A binder to this phage tail protein had to recognize a site made largely of loops, where exposed hydrocarbon side chains lay among lysines, hydroxyl groups and backbone amides. The chemical problem was to cover the greasy parts without stranding the polar ones. The binder was an antibody Fv, numbered here sequentially along each chain.

Target sequence: MSNTYKTISGDMWDSIAFKALGGERYTDRLIKANLQYRETVIFPAGVVLELPAIEPEISAALPPWKEAGNE

Starting design: VH: QVQLQQSGPELVRPGVSVKISCKGSGHGFTESNMHWVRQSHVKSLEWIGVIIPLSGLKNYNQRFKGKATMTVDKSSSTAYLELARLTSEDSAIYYCSRLDVESLAALAYWGQGTTLTVSS VL: DIMLTQSPLSLPVSLGDQASISCRSSQGLLDDYGNTQLEWYLQKPGQSPKLLIYKASNRFSGVPDRFSGSGSGTDFILKISRVEAEDLGVYYCFQSIDSPETFGGGTKLEIK

Predicted complex (target, then binder):
């Protein structure tokens, strides 16, 4: 099972990271997994992006206020 | 005022190629996407594809792969559509169109159209 | 490919009438942001298409408020509350949620 995301017209890196990875904080990781597209500002429909594996946040073992140290 | 100026009409024989230009005006040529659409009496409006001027990313309607080639020249703010191995079925009006960056509407601004006639 | 089916194909009206144009999609057009990726265009005789409505219901800049879009899921309506002569032409719906992006077949608004 591939871990991919197909864009819609108007998608941007941060909005894709939010909806596909759970947070805009993952934007850099998403770009790094798809460097061929790094200069794209507004995506057209139908571009297939690789979704990086995101480890469960340490917040499953830590309170949310402790998450900032590992980003 | 986003304005798109397309090259003039083309009358060509079957089997040749043609290259249609679409010159953007106003600033921000690289900030928005450029689409190509054709209009024929048989199929009405058909989306050909989109090119992202800054990144060079292209996405073609599969029906036009091998027929259409989209390119841009950022220095002249001009997009190009090349159509290969023309047949009478390629006769149509070809439009360029741009996404509006604020509304994200995909085909917000249109060129005047370029009429292509392929006569046998 | 997502098919957009418009009805009617031709809509004769008198000036001042209300007009309604339907667009039905073969699948849903709602994105993960809560927006419906459907647009409406008018092509007047001898002209390029012009954007009227984006995201199903938002009027583009400069579009008169007699134009309104509505609908959800797969069924969408464009309404014109009082048809004027400059509203005559062919109306197209368009989807941008999936590639290839596709148009409806058009609805001609004409004087009866």
């Amino acid at each position: 099972m591939s871990n991919t995301y197909k864009t819609i017209s108007g998608d941007m890196w941060d909005s894709i990271a939010f909806k596909a990875l759970g947070g805009e904080r993952y934007t850099d990781r998403l770009i790094k997994a798809n460097l061929q597209y790094r200069e794209t500002v507004i995506f057209p429909a139908g571009v297939v992006l690789e979704l990086p594996a995101i480890e469960p946040e340490i917040s499953a073992a830590l309170p949310p206020w402790k998450e900032a140290g590992n980003e | 005022q986003v304005q798109l100026q397309q090259s003039g009409p083309e009358l060509v024989r079957p089997g040749v190629s043609v290259k249609i230009s679409c010159k953007g005006s106003g600033h921000g040529f690289t900030e928005s996407n450029m689409h190509w659409v054709r209009q024929s009496h048989v199929k009405s409006l058909e989306w050909i594809g989109v090119i992202i001027p800054l990144s060079g990313l292209k996405n073609y309607n599969q029906r036009f792969k091998g027929k259409a080639t989209m390119t841009v020249d950022k220095s002249s703010s001009t997009a190009y559509l090349e159509l290969a191995r023309l047949t009478s079925e390629d006769s149509a009006i070809y439009y360029c169109s741009r996404l509006d960056v604020e509304s994200l509407a995909a085909l917000a601004y249109w060129g005047q159209g370029t009429t292509l006639t392929v006569s046998s | 490919d997502i098919m957009l089916t418009q009805s009617p194909l031709s809509l004769p009206v008198s000036l001042g009438d209300q007009a309604s144009i339907s667009c039905r999609s073969s699948q849903g057009l709602l994105d993960d942001y809560g927006n419906t990726q459907l647009e409406w265009y008018l092509q007047k005789p001898g002209q390029s298409p012009k954007l009227l409505i984006y995201k199903a219901s938002n009027r583009f800049s400069g579009v008169p408020d007699r134009f309104s879009g509505s609908g959800s899921g797969t069924d969408f309506i464009l309404k014109i509350s009082r048809v004027e002569a400059e509203d005559l032409g062919v109306y197209y719906c368009f989807q941008s949620i999936d590639s290839p992006e596709t148009f409806g077949g058009g609805t001609k608004l004409e004087i009866k």

All structures and outcomes below were computed, and none was confirmed by experiment. At the start, the heavy chain gathered around target Ile42 and Pro44, while the light chain met target Lys6, Ile8, Ser9 and a helix bearing Lys19.

## Variant 1: light 96

Light S96M left the ranking essentially unchanged. In this CDR-L3 position, serine had formed a backbone-to-backbone hydrogen bond with target Ser9; methionine rested against that residue instead. Small contacts shifted elsewhere, and the exchanges may have cancelled out. The starting sequence remained the working design.

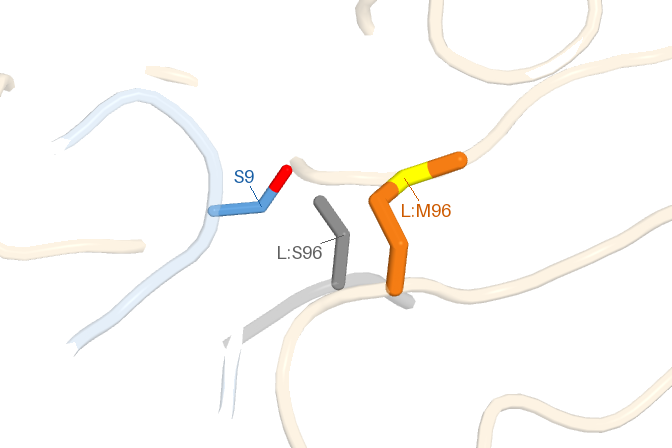
Light S96M beside target Ser9, with the old side chain gray, the new one orange and the target blue. These views use one predicted model apiece and draw its polar contacts as dashes; the description keeps to bonds found in a majority of the models.

## Variant 2: light 33

Light Y33I ranked better and became the working design. The CDR-L1 tyrosine had touched target Ile8, Ser15 and Lys19 and hydrogen-bonded to Asp11, Ser15 and Lys19. Isoleucine gave up those bonds and settled against target Phe18 and Lys19. A compact hydrocarbon plausibly suited the phenyl ring and the lysine's aliphatic stem better, enough to outweigh the lost polar contacts.

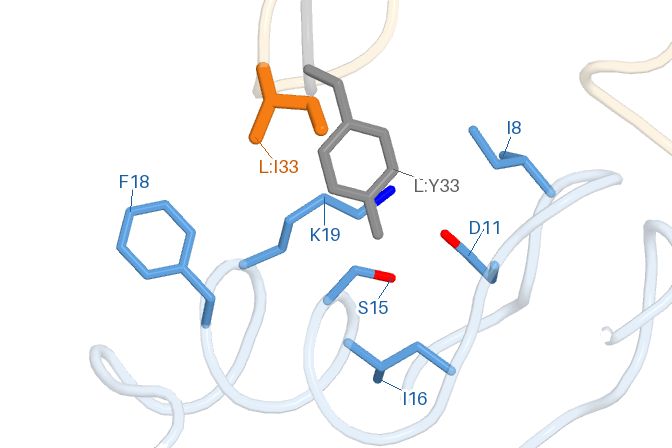
Light Y33I among target Ile8, Asp11, Ser15, Ile16, Phe18 and Lys19.

## Variant 3: heavy 50 and 55

Heavy V50I with heavy S55F brought a large predicted loss. In CDR-H2, Val50 had lain against target Pro44, while Ser55 touched target Glu39 and hydrogen-bonded to Thr40. The variant could not be placed reliably on the target. Both mutations added bulk and one removed a hydroxyl, but their effects could not be separated.

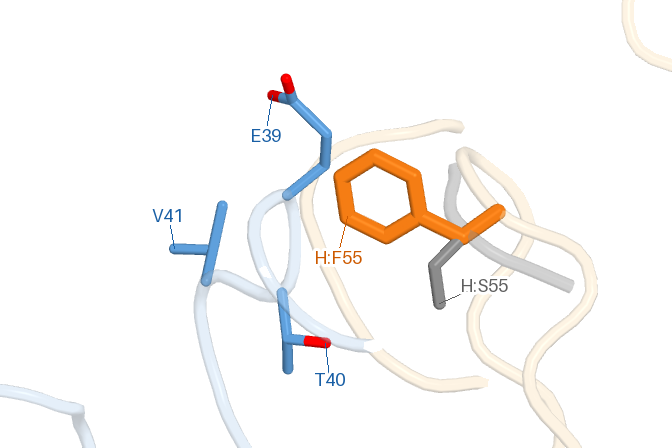
Heavy S55F near target Glu39, Thr40 and Val41.

## Variant 4: light 96

Light S96R ranked far worse. The serine's backbone bond to target Ser9 gave way to an uncertain binding arrangement. Since methionine had been tolerated, length alone seemed an unlikely cause; a broad, charged guanidinium may have been hard to accommodate so near the target loop.

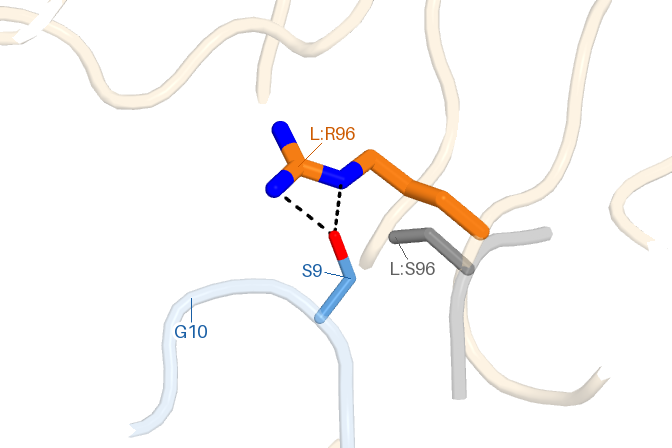
Light S96R beside target Ser9 and Gly10.

## Variant 5: light 96

With light S96F, the predicted loss was large. No dependable complex emerged to show what replaced the bond to target Ser9. Phenylalanine is nonpolar like methionine, but its rigid ring may have been unable to bend out of the way.

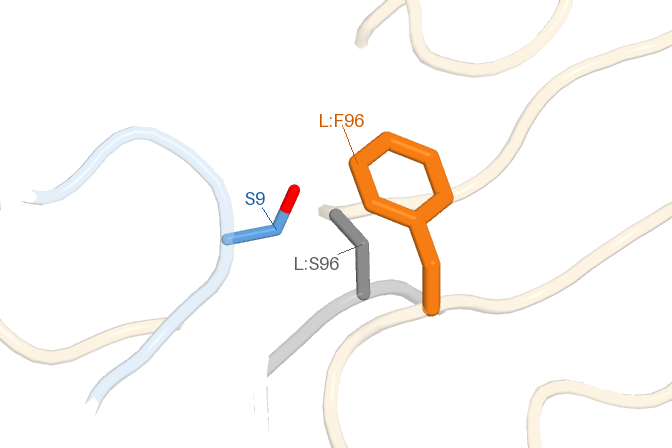
Light S96F beside target Ser9.

## Variant 6: light 33 and 99

Light I33L together with light S99K ranked far worse. Ile33 had leaned on target Phe18 and Lys19, and Ser99 in CDR-L3 had only grazed target Ala45 and Gly46. The variant's position on the target was uncertain, so either the shifted branch of leucine or the long, charged lysine could have been responsible.

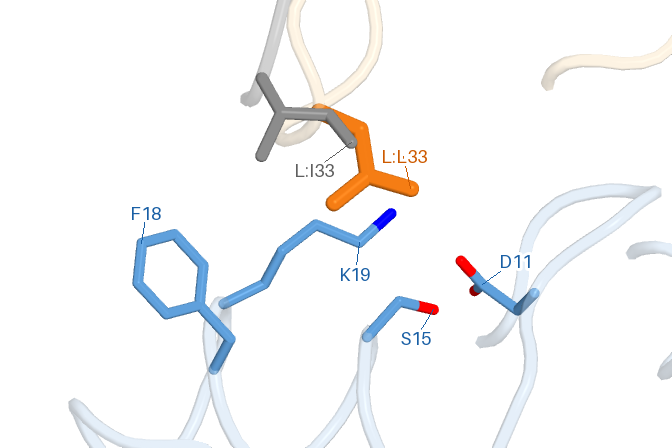
Light I33L, laid onto the earlier design's pose, with target Asp11, Ser15, Phe18 and Lys19.

## Variant 7: heavy 99

Heavy L99Q produced a large predicted loss. This CDR-H3 leucine had joined heavy Val101 and Leu104 in covering target Ile42. The glutamine variant yielded no trustworthy arrangement, but an amide would probably have been a poor fit for that hydrocarbon cluster, shedding water without finding hydrogen-bond partners.

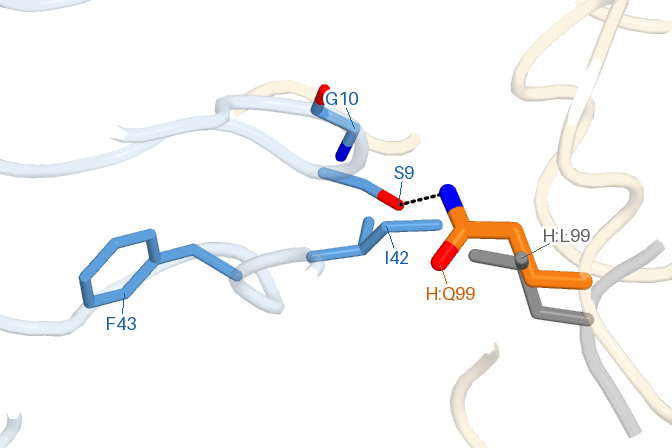
Heavy L99Q with target Ser9, Gly10, Ile42 and Phe43.

## Variant 8: light 98

Light D98Y ranked much worse. The CDR-L3 aspartate had formed a salt bridge with target Lys6, which a neutral tyrosine could not reproduce. The complex became too uncertain to interpret, leaving the lost charge and the added bulk as possible causes.

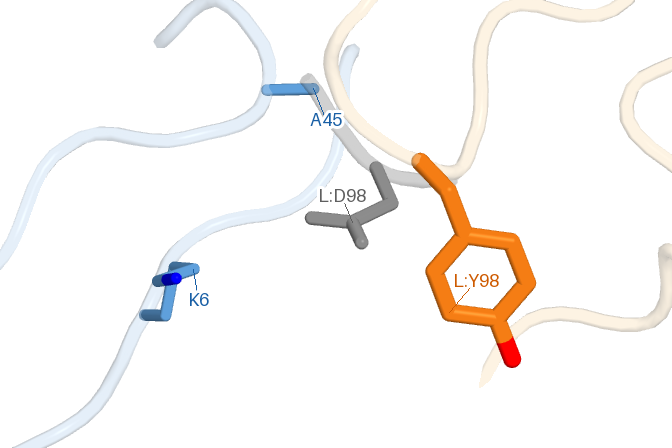
Light D98Y near target Lys6 and Ala45.

## Variant 9: light 96

Light S96H ranked worse. Histidine touched target Ser9 and still hydrogen-bonded to it, and light Asp32 gained a salt bridge with target Lys19. However, light Gln37 and Ile97 lost contact with target Ile8, and heavy Leu104 with target Met12. The ring seemingly fitted at the expense of nearby nonpolar contacts.

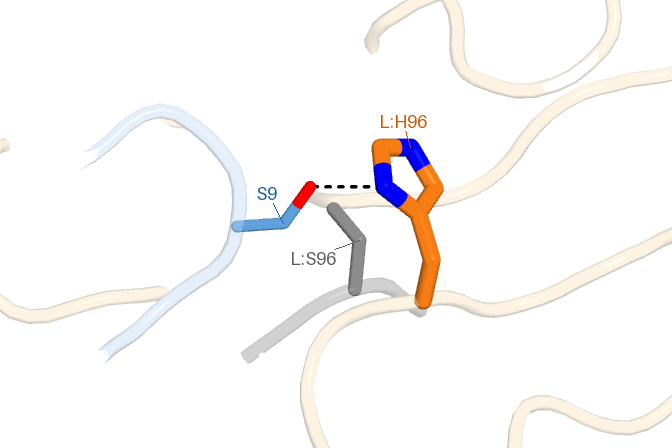
Light S96H beside target Ser9.

## Variant 10: light 97

Light I97Y gave a predicted gain and was carried forward alongside light Y33I. Both the old and new CDR-L3 side chains lay against target Ile8. The partner was unchanged, so the contacts alone did not explain the gain, although a flat aromatic face may have covered the isoleucine more fully.

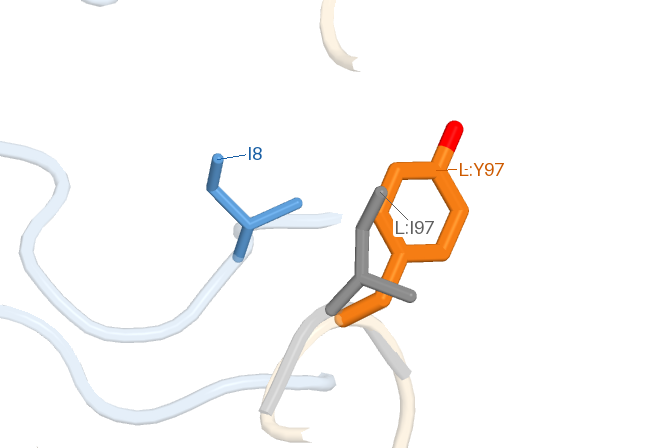
Light I97Y against target Ile8.

## Variant 11: light 97

Light Y97F ranked about level with the working design, which kept its tyrosine. Phenylalanine preserved the contact with target Ile8. Removing the hydroxyl thus mattered little, suggesting that the ring had supplied the advantage over isoleucine.

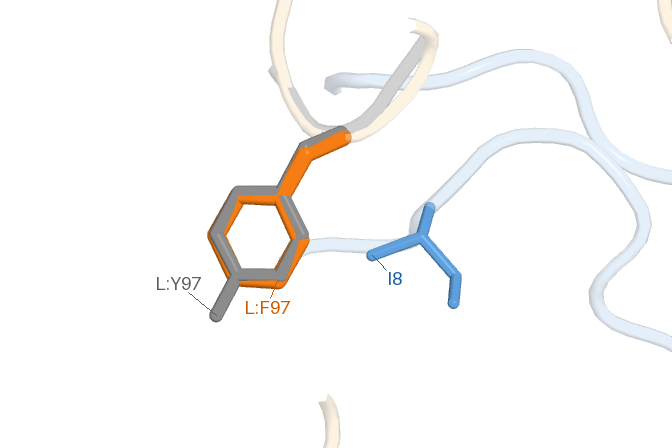
Light Y97F against target Ile8.

## Variant 12: heavy 104

A large predicted loss followed heavy L104F. The CDR-H3 leucine had reached target Gly10, Met12 and Ile42; phenylalanine kept Gly10 and Met12 but lost Ile42. Both residues are hydrophobic, so shape was the likelier issue: a branched side chain apparently spanned this surface in a way a flat ring could not.

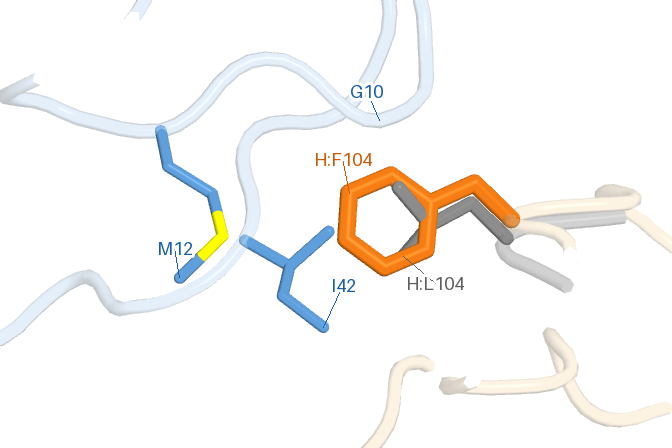
Heavy L104F with target Gly10, Met12 and Ile42.

## Variant 13: light 33

Light I33D ranked far worse. Aspartate kept contact with target Lys19 and formed a salt bridge to it, but lost Phe18 and sat close to the like charge of target Asp11. Light Asp31 also lost its own salt bridge to Lys19, and light Gln37 its contact with target Ile8. The new ion pair therefore appeared merely to replace an existing one, at the cost of repulsion and nonpolar coverage.

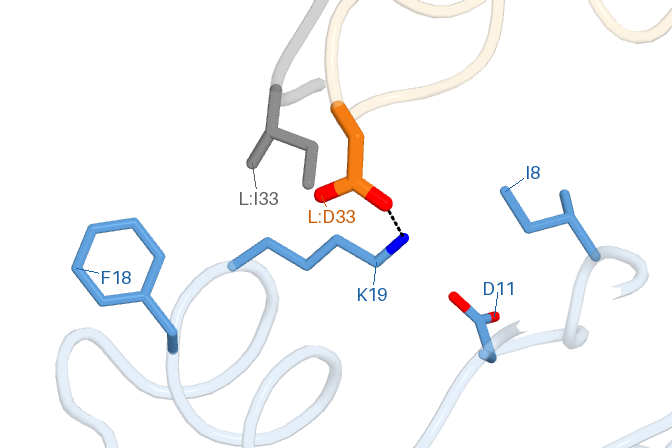
Light I33D with target Ile8, Asp11, Phe18 and Lys19.

## Variant 14: heavy 34 and light 37

Heavy M34I with light Q37Y ranked better, and both entered the working design. Heavy position 34, in CDR-H1, made no consistent target contact before or after. In CDR-L1, tyrosine took over the glutamine's contact with target Ile8, while light Asp31 lost its own. Heavy Leu54, Ser55 and Leu57 gained contacts with target Val41, Thr40 and Val47, respectively. Another ring on Ile8 or a subtly reseated heavy chain might have helped, but neither mutation was tried alone.

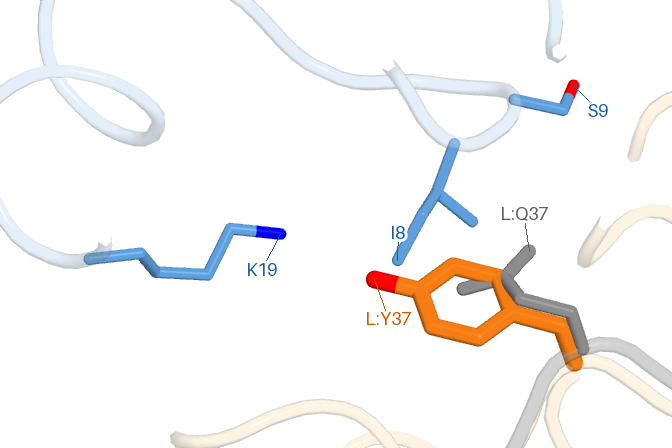
Light Q37Y with target Ile8, Ser9 and Lys19.

## Variant 15: light 99

Light S99M led to a large predicted loss. Like serine, methionine only brushed target Ala45 and Gly46. Light Glu101 gained contact with Ala45, and heavy Leu54 lost target Val41, changes too modest to explain the result. The earlier lysine variant had also ranked far worse, hinting that long side chains were unwelcome here, though it carried a second mutation.

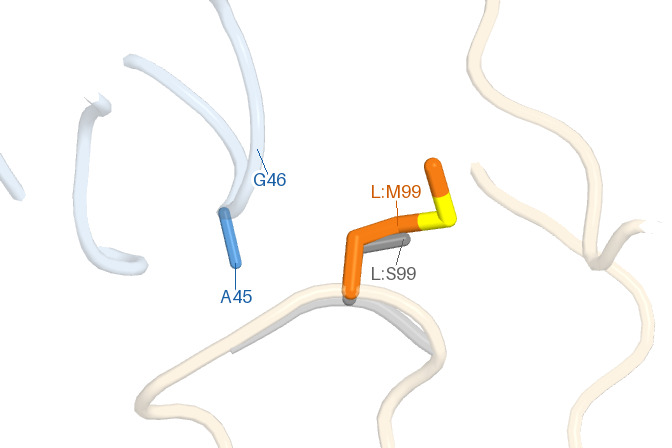
Light S99M near target Ala45 and Gly46.

## The resulting design

The best design was variant 14, carrying light Y33I, Q37Y and I97Y with heavy M34I. It ranked far better than the start, and its interface was predicted with confidence.

Final design: VH: QVQLQQSGPELVRPGVSVKISCKGSGHGFTESNIHWVRQSHVKSLEWIGVIIPLSGLKNYNQRFKGKATMTVDKSSSTAYLELARLTSEDSAIYYCSRLDVESLAALAYWGQGTTLTVSS VL: DIMLTQSPLSLPVSLGDQASISCRSSQGLLDDIGNTYLEWYLQKPGQSPKLLIYKASNRFSGVPDRFSGSGSGTDFILKISRVEAEDLGVYYCFQSYDSPETFGGGTKLEIK

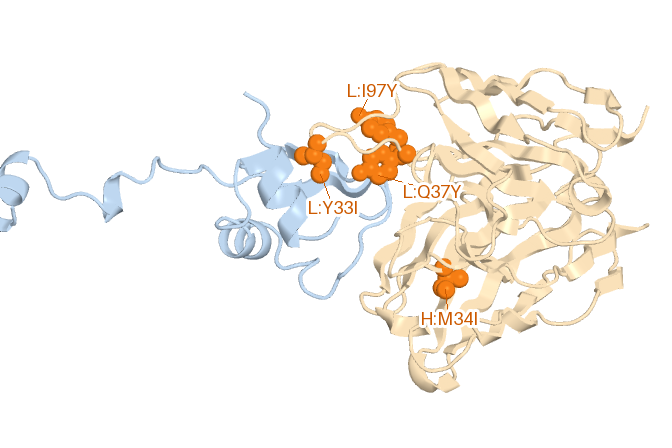
The final complex, with the target pale blue, the binder pale orange and side chains differing from the start as orange spheres.

## What the target asked of a binder

On the light chain, the predictions favored isoleucine at 33 against target Phe18 and Lys19, and an aromatic ring at 97 against target Ile8. Tyrosine at light 37 also met Ile8, though its separate value was unknown. The favored design placed aspartates at light 31 and 98, paired with target Lys19 and Lys6; an aspartate at light 33, near target Asp11, was disfavored. Light 96 accepted serine or methionine beside target Ser9, but rings and arginine ranked worse, and light 99 was best left as serine.

On the heavy chain, the predictions favored leucines at 99 and 104 around target Ile42, over an amide at the former or a ring at the latter. Heavy Val50, Ile52 and Leu57 covered target Pro44, while heavy Asn33, Ser55 and Asn59 hydrogen-bonded to the Ile42 backbone, Thr40 and the Ala45 backbone. Enlarging heavy 50 and 55 together was disfavored. Overall, the predictions favored closely fitted nonpolar side chains on the target's hydrocarbon patches, with small polar residues beside its loops and carboxylates kept clear of its own.